# Side-chain swaps in a minibinder against a cyanobacterial UPF0175 protein

The target is a UPF0175 family protein from Cyanobacteriota, or possibly one domain of it, and the binder is a 91-residue miniprotein. None of these binders has been made or assayed, so every structure and outcome here is computed rather than measured.

Target sequence: MSVIISDEILQAAQISESELKREIAILLFQQKKLDLRKARELAGLPLIEFQRELAHRGIAIYEDVTSFQTEVENLKAWGDL

Starting binder sequence: MVRKFKYGDVEIIIEFTKENGVDIWLKIKGEPAIFIRIRDPKDVKLVILLALELFRAFLKQMGYKKEAEEVIKEVEKNIDELEKLYKEVQN

Structure prediction before any mutation:
């Protein structure tokens, strides 16, 4: 099931499709409905760019130690640390 | 309470408040890059060290490996002082 937003509405709001997807991704991340990886996927941004976008808006990427520790452990498993 | 650690274009900012617990920022050339907020850290040193590991990986990918190593060393040198300051703010 998909959501469709017409070009007429996008034009009236003066927003591109990609900008809308980014706003929706950020909203769903803030509402804890998507984790960082899924929200980044929806936004269509590399993880680094999505993290910077959140930081510019004062939105923390982790708000609890458990998910934070899990992400750091995942990074170590991938050889990024 | 705020402590700032900077080397070159890379800055790590650590803020303690009663309201928000611990806020940890990474800035590159003055622009926010990563923001972490843990409201009730059971082990604030662990939280800071985890943030430094995340920042190390991020900064390496951004081409700031030397700056990352230097600024992280400075935070690590102060890790016990930072824990003390956190506890004082929470009292």
């Amino acid at each position: 099931m998909s959501v469709i937003i017409s070009d007429e509405i996008l034009q009236a709001a003066q927003i591109s499709e990609s900008e809308l997807k980014r706003e929706i991704a950020i909203l769903l991340f803030q509402q804890k409905k998507l984790d960082l990886r899924k929200a980044r996927e929806l936004a269509g941004l590399p993880l680094i760019e999505f993290q910077r976008e959140l930081a510019h808006r004062g939105i923390a990427i982790y708000e609890d130690v458990t998910s934070f520790q899990t992400e750091v452990e995942n990074l170590k498993a991938w050889g990024d640390l | 309470m705020v402590r700032k650690f900077k080397y070159g274009d890379v800055e790590i900012i650590i803020e303690f408040t009663k309201e928000n617990g611990v806020d940890i920022w990474l800035k590159i050339k003055g622009e926010p890059a990563i923001f972490i907020r843990i409201r009730d850290p059971k082990d604030v040193k662990l939280v800071i060290l985890l943030a430094l590991e995340l920042f190390r990986a991020f900064l390496k990918q951004m081409g700031y490996k030397k700056e990352a190593e230097e600024v992280i060393k400075e935070v690590e040198k102060n890790i016990d002082e930072l824990e003390k300051l956190y506890k004082e703010v929470q009292n």

The site on the target is a loop, Gly58 to Asp64, flanked by helices. One helix carries Ile48, Gln51, Arg52, Ala55 and His56, and the other Val65, Phe68, Gln69, Glu71, Val72 and Leu75. The binder's fourth strand lies along the loop, with its Phe35 and Arg37 making backbone hydrogen bonds to target Ile61 and Tyr62, respectively. The binder's first helix reaches both target helices.

Each mutant is made from the best design so far and compared with it.

## Mutant 1: Ile38 to Trp

Swapping binder Ile38 to Trp is computed to be unfavorable. The isoleucine, on the strand, rests against target Glu63 and Asp64. The mutant cannot be placed reliably on the target, so it is only an inference that the rigid indole is too bulky here.

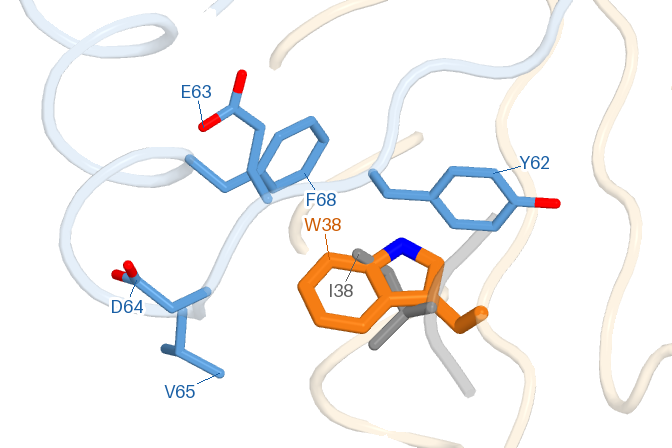
Binder Ile38 to Trp near target Tyr62, Glu63, Asp64, Val65 and Phe68, with the old side chain gray, the new one orange and target residues blue. Dashes in these pictures mark polar contacts in a single prediction; the text counts only contacts that most of the models share.

## Mutant 2: Phe35 to Tyr and Ile36 to Phe

Together, the strand swaps Phe35 to Tyr and Ile36 to Phe are computed to be unfavorable. Binder Phe35 covers target Ala55, Gly58, Ile59 and Ala60, while Ile36 meets target Phe68. Both side chains grow and could crowd the pairing with the loop, but the modelled complex is uncertain and neither swap can be singled out.

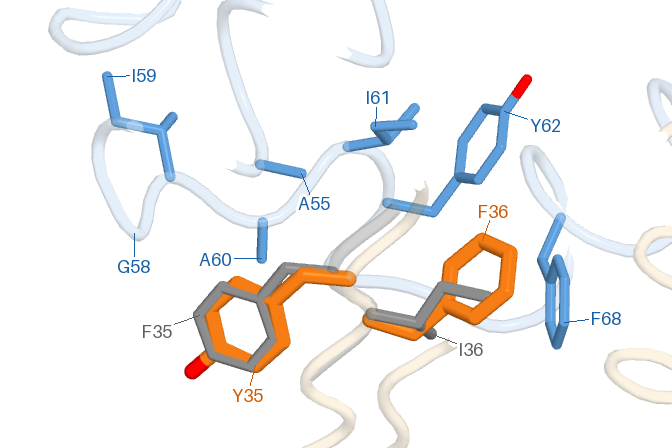
Binder Phe35 to Tyr and Ile36 to Phe, with target Ala55, Gly58 through Tyr62, and Phe68.

## Mutant 3: Arg37 to Met and Leu50 to Val

Pairing Arg37 to Met with Leu50 to Val is computed to be unfavorable. Binder Arg37 holds target Tyr62 through the backbone, and Leu50, on the helix, touches target Phe68, Gln69 and Val72. No dependable complex emerges. Either removing a positive charge near the target's acidic loop residues or shortening the leucine might be responsible.

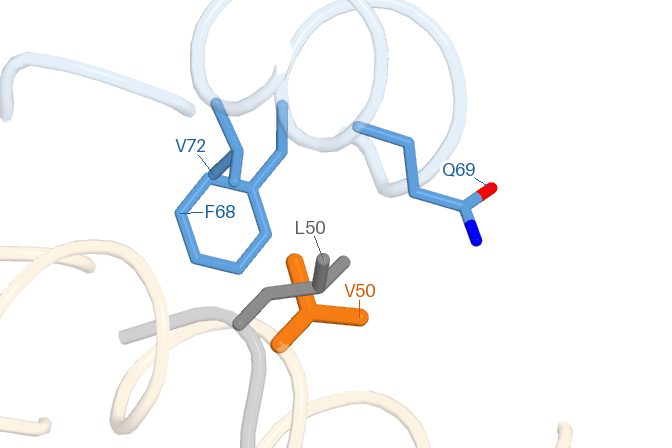
Binder Leu50 to Val beside target Phe68, Gln69 and Val72.

## Mutant 4: Phe35 to Arg

Changing binder Phe35 to Arg is computed to be strongly unfavorable. The phenyl ring lies on the nonpolar patch formed by target Ala55 and Gly58 through Ala60. Arginine's contacts cannot be established, but a flexible, charged side chain is probably a poor cover for that surface.

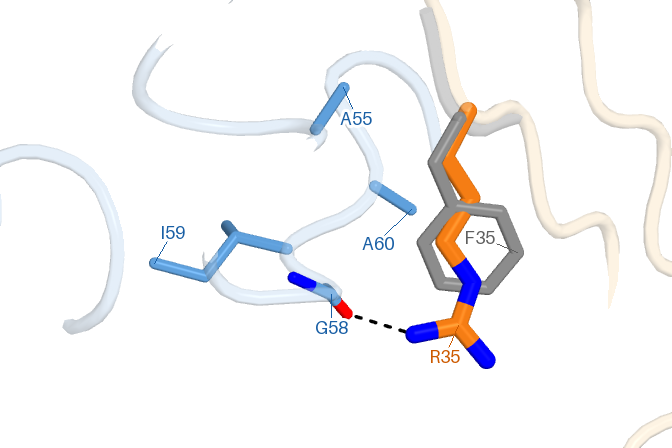
Binder Phe35 to Arg beside target Ala55, Gly58, Ile59 and Ala60.

## Mutant 5: Leu54 to Ser

On the binder helix, Leu54 to Ser is computed to be about neutral. Leucine leans on target Phe68, whereas serine only grazes Tyr62, Phe68 and Leu75. Binder Ile36 gains contact with target Tyr62, and binder Ala57 with target Leu75. These gains may offset the loss, or the leucine may contribute little. The starting design stays.

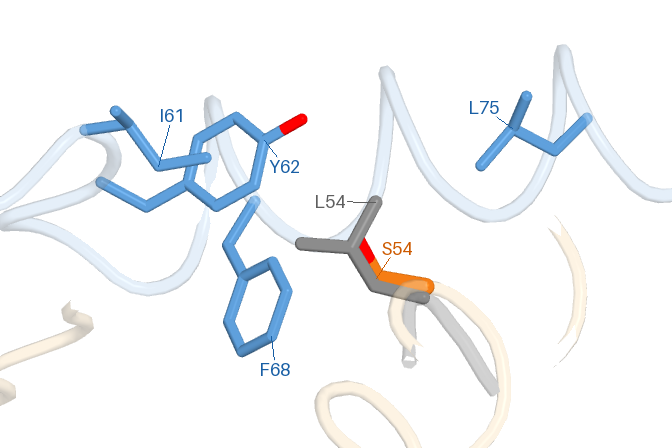
Binder Leu54 to Ser among target Ile61, Tyr62, Phe68 and Leu75.

## Mutant 6: Ala51 to Ile and Ala57 to Arg

The combined effect of Ala51 to Ile and Ala57 to Arg is computed to be unfavorable. On the binder helix, Ala51 faces target Phe68, and Ala57 faces target Asp80 and Leu81. Either larger residue could push the surfaces apart, though the mutant's placement is too doubtful to tell.

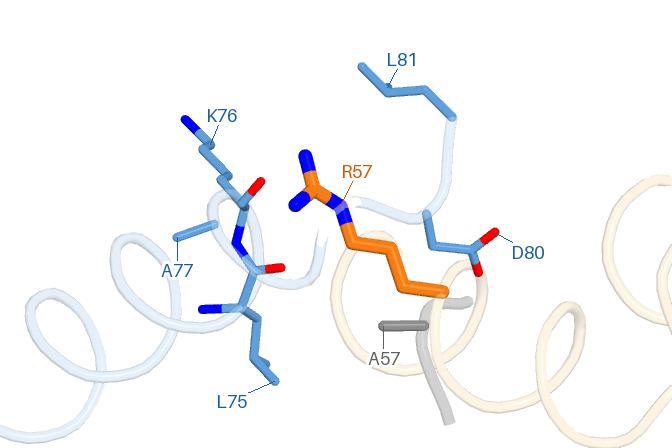
Binder Ala57 to Arg near target Leu75, Lys76, Ala77, Asp80 and Leu81.

## Mutant 7: Met62 to Phe

Replacing binder Met62 with Phe is computed to make little difference. From the helix, either side chain lies against target Ile48, suggesting that this hydrophobic contact accepts a ring as readily as a flexible chain. Methionine is retained.

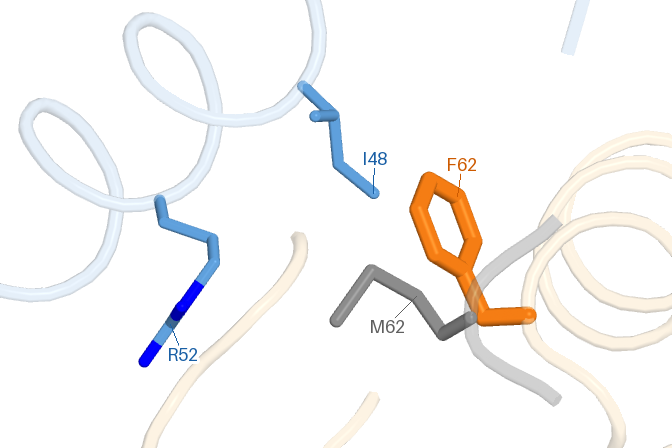
Binder Met62 to Phe beside target Ile48 and Arg52.

## Mutant 8: Glu31 to Asp

The strand swap Glu31 to Asp is computed to be essentially neutral. Binder Glu31 touches target His56. Aspartate keeps that contact, adds a hydrogen bond to it and forms a salt bridge with target Arg52. Such bonds may gain little where water competes for the same groups, and the swap is not kept.

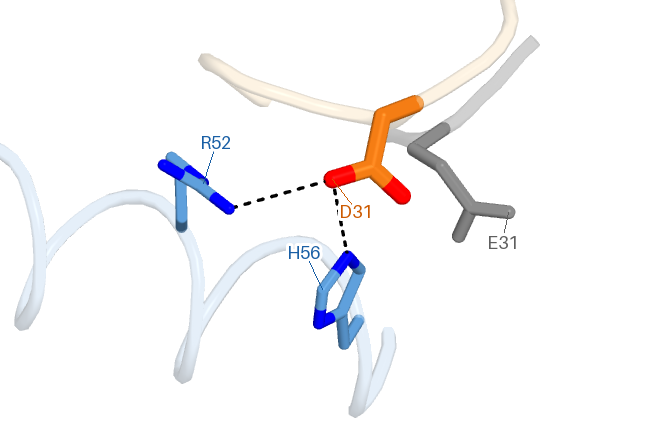
Binder Glu31 to Asp beside target Arg52 and His56.

## Mutant 9: Glu31 to Asn and Ala51 to Val

A mutant carrying Glu31 to Asn and Ala51 to Val is computed to be unfavorable. It removes the binder's negative charge beside target His56 and adds a branched side chain opposite target Phe68. With no trustworthy model of the complex, the cause could be either swap or both.

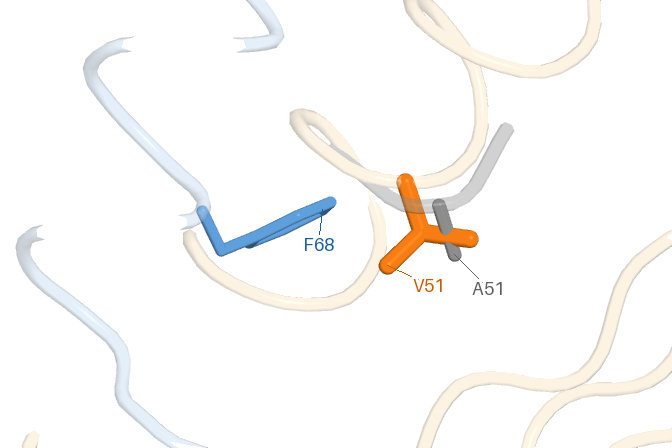
Binder Ala51 to Val opposite target Phe68.

## Mutant 10: Ile36 to Val and Ala57 to Ser

Ile36 to Val together with Ala57 to Ser is computed to leave binding about unchanged. Binder Val36 still reaches target Phe68, and Ser57 keeps target Leu81 but not Asp80. The backbone hydrogen bond from binder Arg37 to target Tyr62 also disappears. The contacts do not explain why these losses cost so little. Neither swap is adopted.

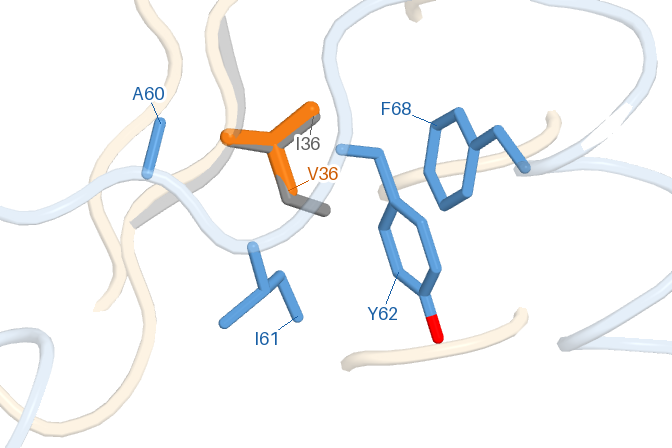
Binder Ile36 to Val near target Ala60, Ile61, Tyr62 and Phe68.

## Mutant 11: Phe35 to Ala

Swapping binder Phe35 to Ala is computed to be strongly unfavorable. The mutant finds no convincing position on the target. Alanine could still make the backbone bond to target Ile61, so the likely loss is the ring's cover over target Ala55 and Gly58 through Ala60. That reading also fits mutant 4.

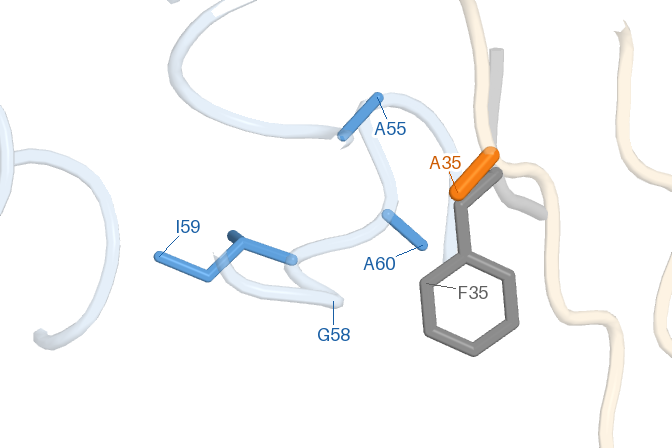
Binder Phe35 to Ala beside target Ala55, Gly58, Ile59 and Ala60.

## Mutant 12: Leu54 to Tyr

Changing binder Leu54 to Tyr is computed to be strongly favorable. Where leucine meets only target Phe68, tyrosine hydrogen-bonds to Gln51 and nestles among Gln51, Ile61, Tyr62, Phe68, Glu71, Val72 and Leu75. Binder Ile34, Ile36 and Phe58 also gain contacts, with target Gln51, Ile61 and Leu47, respectively.

The ring appears to fill a pocket that leucine leaves largely empty, which would explain why serine costs so little in mutant 5. This becomes the best design so far.

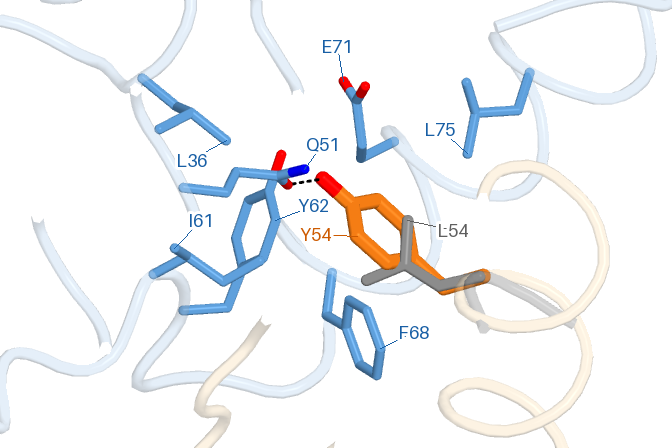
Binder Leu54 to Tyr among target Leu36, Gln51, Ile61, Tyr62, Phe68, Glu71 and Leu75.

## Mutant 13: Ala51 to Val

With Tyr54 in place, binder Ala51 to Val is computed to be strongly unfavorable. Valine still touches target Phe68, but binder Leu50 loses target Val72, Tyr54 loses its packing against target Gln51, and Phe58 loses target Leu47. The branched side chain seems to wedge the helix away, which may also contribute in mutants 6 and 9.

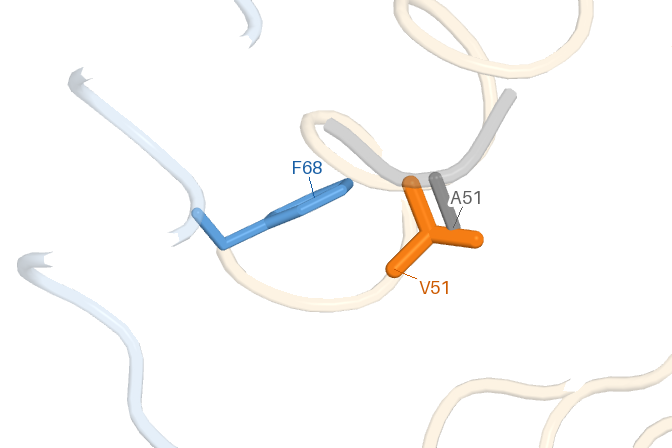
Binder Ala51 to Val next to target Phe68.

## Mutant 14: Val47 to Ile

For binder Val47 to Ile, the effect is computed to be roughly neutral. Valine, on the helix, just brushes target Val65 and Phe68, while isoleucine settles against Val65. This small hydrophobic gain apparently matters little, and valine stays.

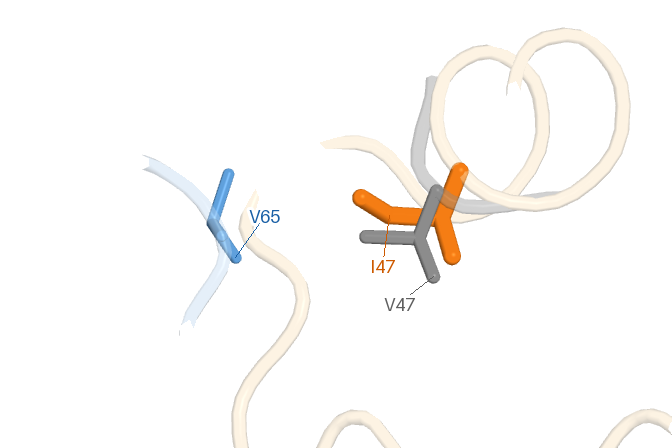
Binder Val47 to Ile beside target Val65.

## Mutant 15: Ile38 to Met and Ala51 to Ser

Combining Ile38 to Met with Ala51 to Ser is computed to be favorable. Binder Ile38 touches target Glu63, Asp64 and Val65 at this stage, and methionine extends that reach to Tyr62 and Phe68. Binder Ser51 stays small and keeps the contact with target Phe68. Methionine's flexibility may let it fit where tryptophan seems not to, but the swaps are not tested separately. Both join Tyr54 in the best design so far.

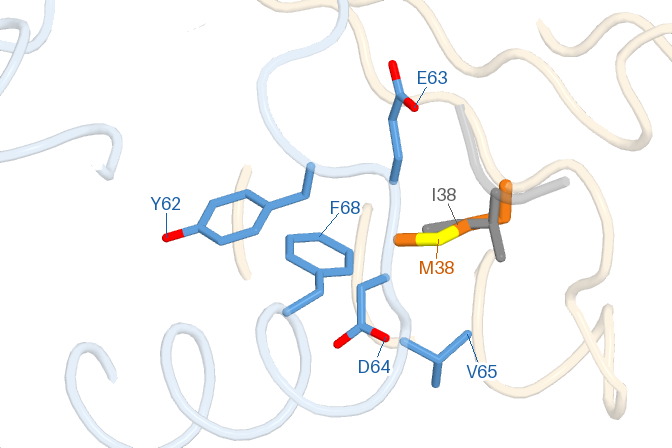
Binder Ile38 to Met near target Tyr62, Glu63, Asp64, Val65 and Phe68.

## Mutant 16: Met38 to Ile and Phe58 to Tyr

Taken together, Met38 to Ile and Phe58 to Tyr are computed to be strongly unfavorable. Binder residue 38 gives up target Tyr62 and Phe68. On the helix, binder Phe58 touches target Leu47, Ile48 and Gln51, but tyrosine keeps only Ile48. Binder Ile34 also loses target Gln51, and binder Arg39 its salt bridge to target Glu63. The added hydroxyl may suit this largely nonpolar spot poorly, though its effect cannot be separated from the loss of methionine.

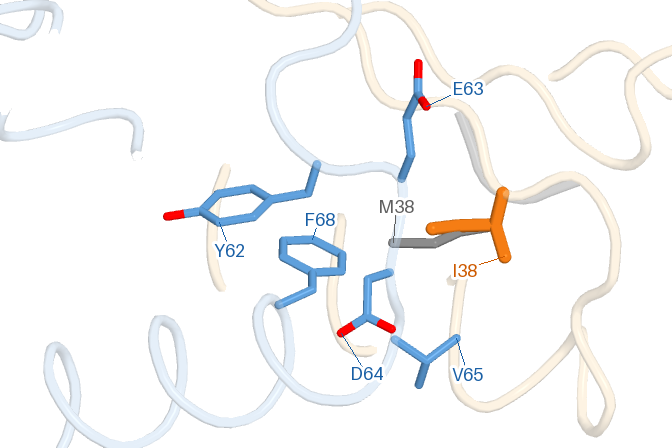
Binder Met38 to Ile near target Tyr62, Glu63, Asp64, Val65 and Phe68.

## Mutant 17: Gln61 to Glu

The helix swap Gln61 to Glu is computed to have little effect. Binder Gln61 rests against target Ile48, while glutamate makes no lasting contact, perhaps because its charge prefers water. The contact seems dispensable, but glutamine is kept.

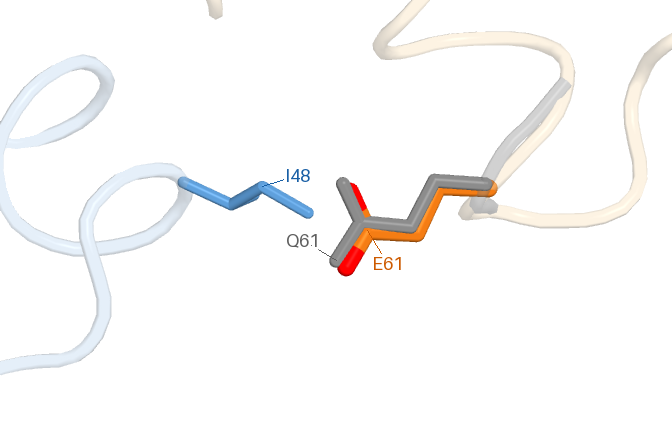
Binder Gln61 to Glu near target Ile48.

## Mutant 18: Asp40 to Glu

In a binder loop, Asp40 to Glu is computed to be about neutral. Neither residue consistently touches the target and the charge is the same, so there is little reason for a change. Aspartate remains.

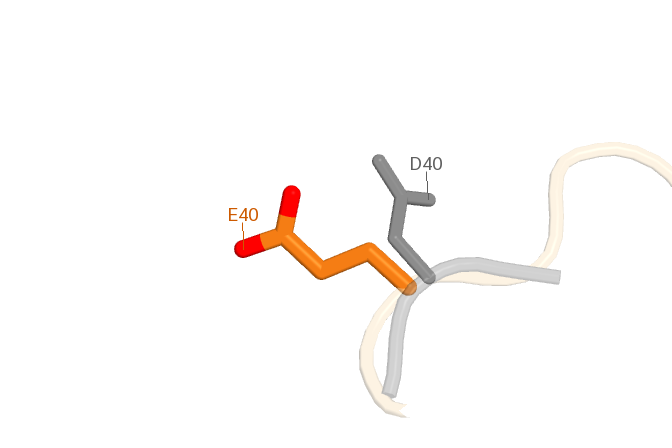
Binder Asp40 to Glu, with no target residue close enough to be drawn.

## The final design

The best design overall is mutant 15, which differs from the start by Ile38 to Met, Ala51 to Ser and Leu54 to Tyr. It is computed to be far more favorable than the starting design, and its interface is predicted with confidence.

Final binder sequence: MVRKFKYGDVEIIIEFTKENGVDIWLKIKGEPAIFIRMRDPKDVKLVILLSLEYFRAFLKQMGYKKEAEEVIKEVEKNIDELEKLYKEVQN

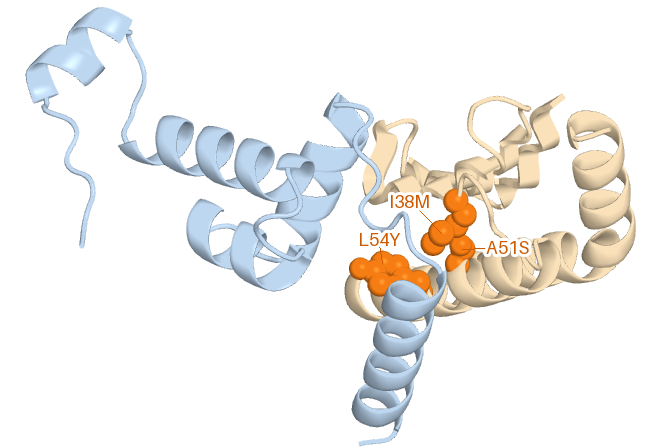
The whole final complex, with the target pale blue, the binder pale orange and the side chains that differ from the start as orange spheres.

## What this target wants from a binder

The predictions favor a strand paired with the target loop at Ile61 and Tyr62, and a helix seated closely against target Phe68. Binder position 54 offers the clearest gain, with a tyrosine that fills the pocket around target Ile61, Tyr62, Phe68 and Leu75 and hydrogen-bonds to Gln51. Binder position 35 favors phenylalanine over the nonpolar patch at target Ala55 and Gly58 through Ala60, and binder position 51 favors a small residue such as alanine or serine.

With less certainty, because the evidence comes from paired swaps, the predictions favor a flexible methionine at binder position 38 and keeping Leu50 and Phe58 on the binder helix. The swaps tried singly at binder positions 31, 40, 47, 61 and 62 change little, even when they add polar bonds. On the binder, the predictions argue against arginine or alanine at 35, tryptophan at 38, and a branched side chain such as valine at 51.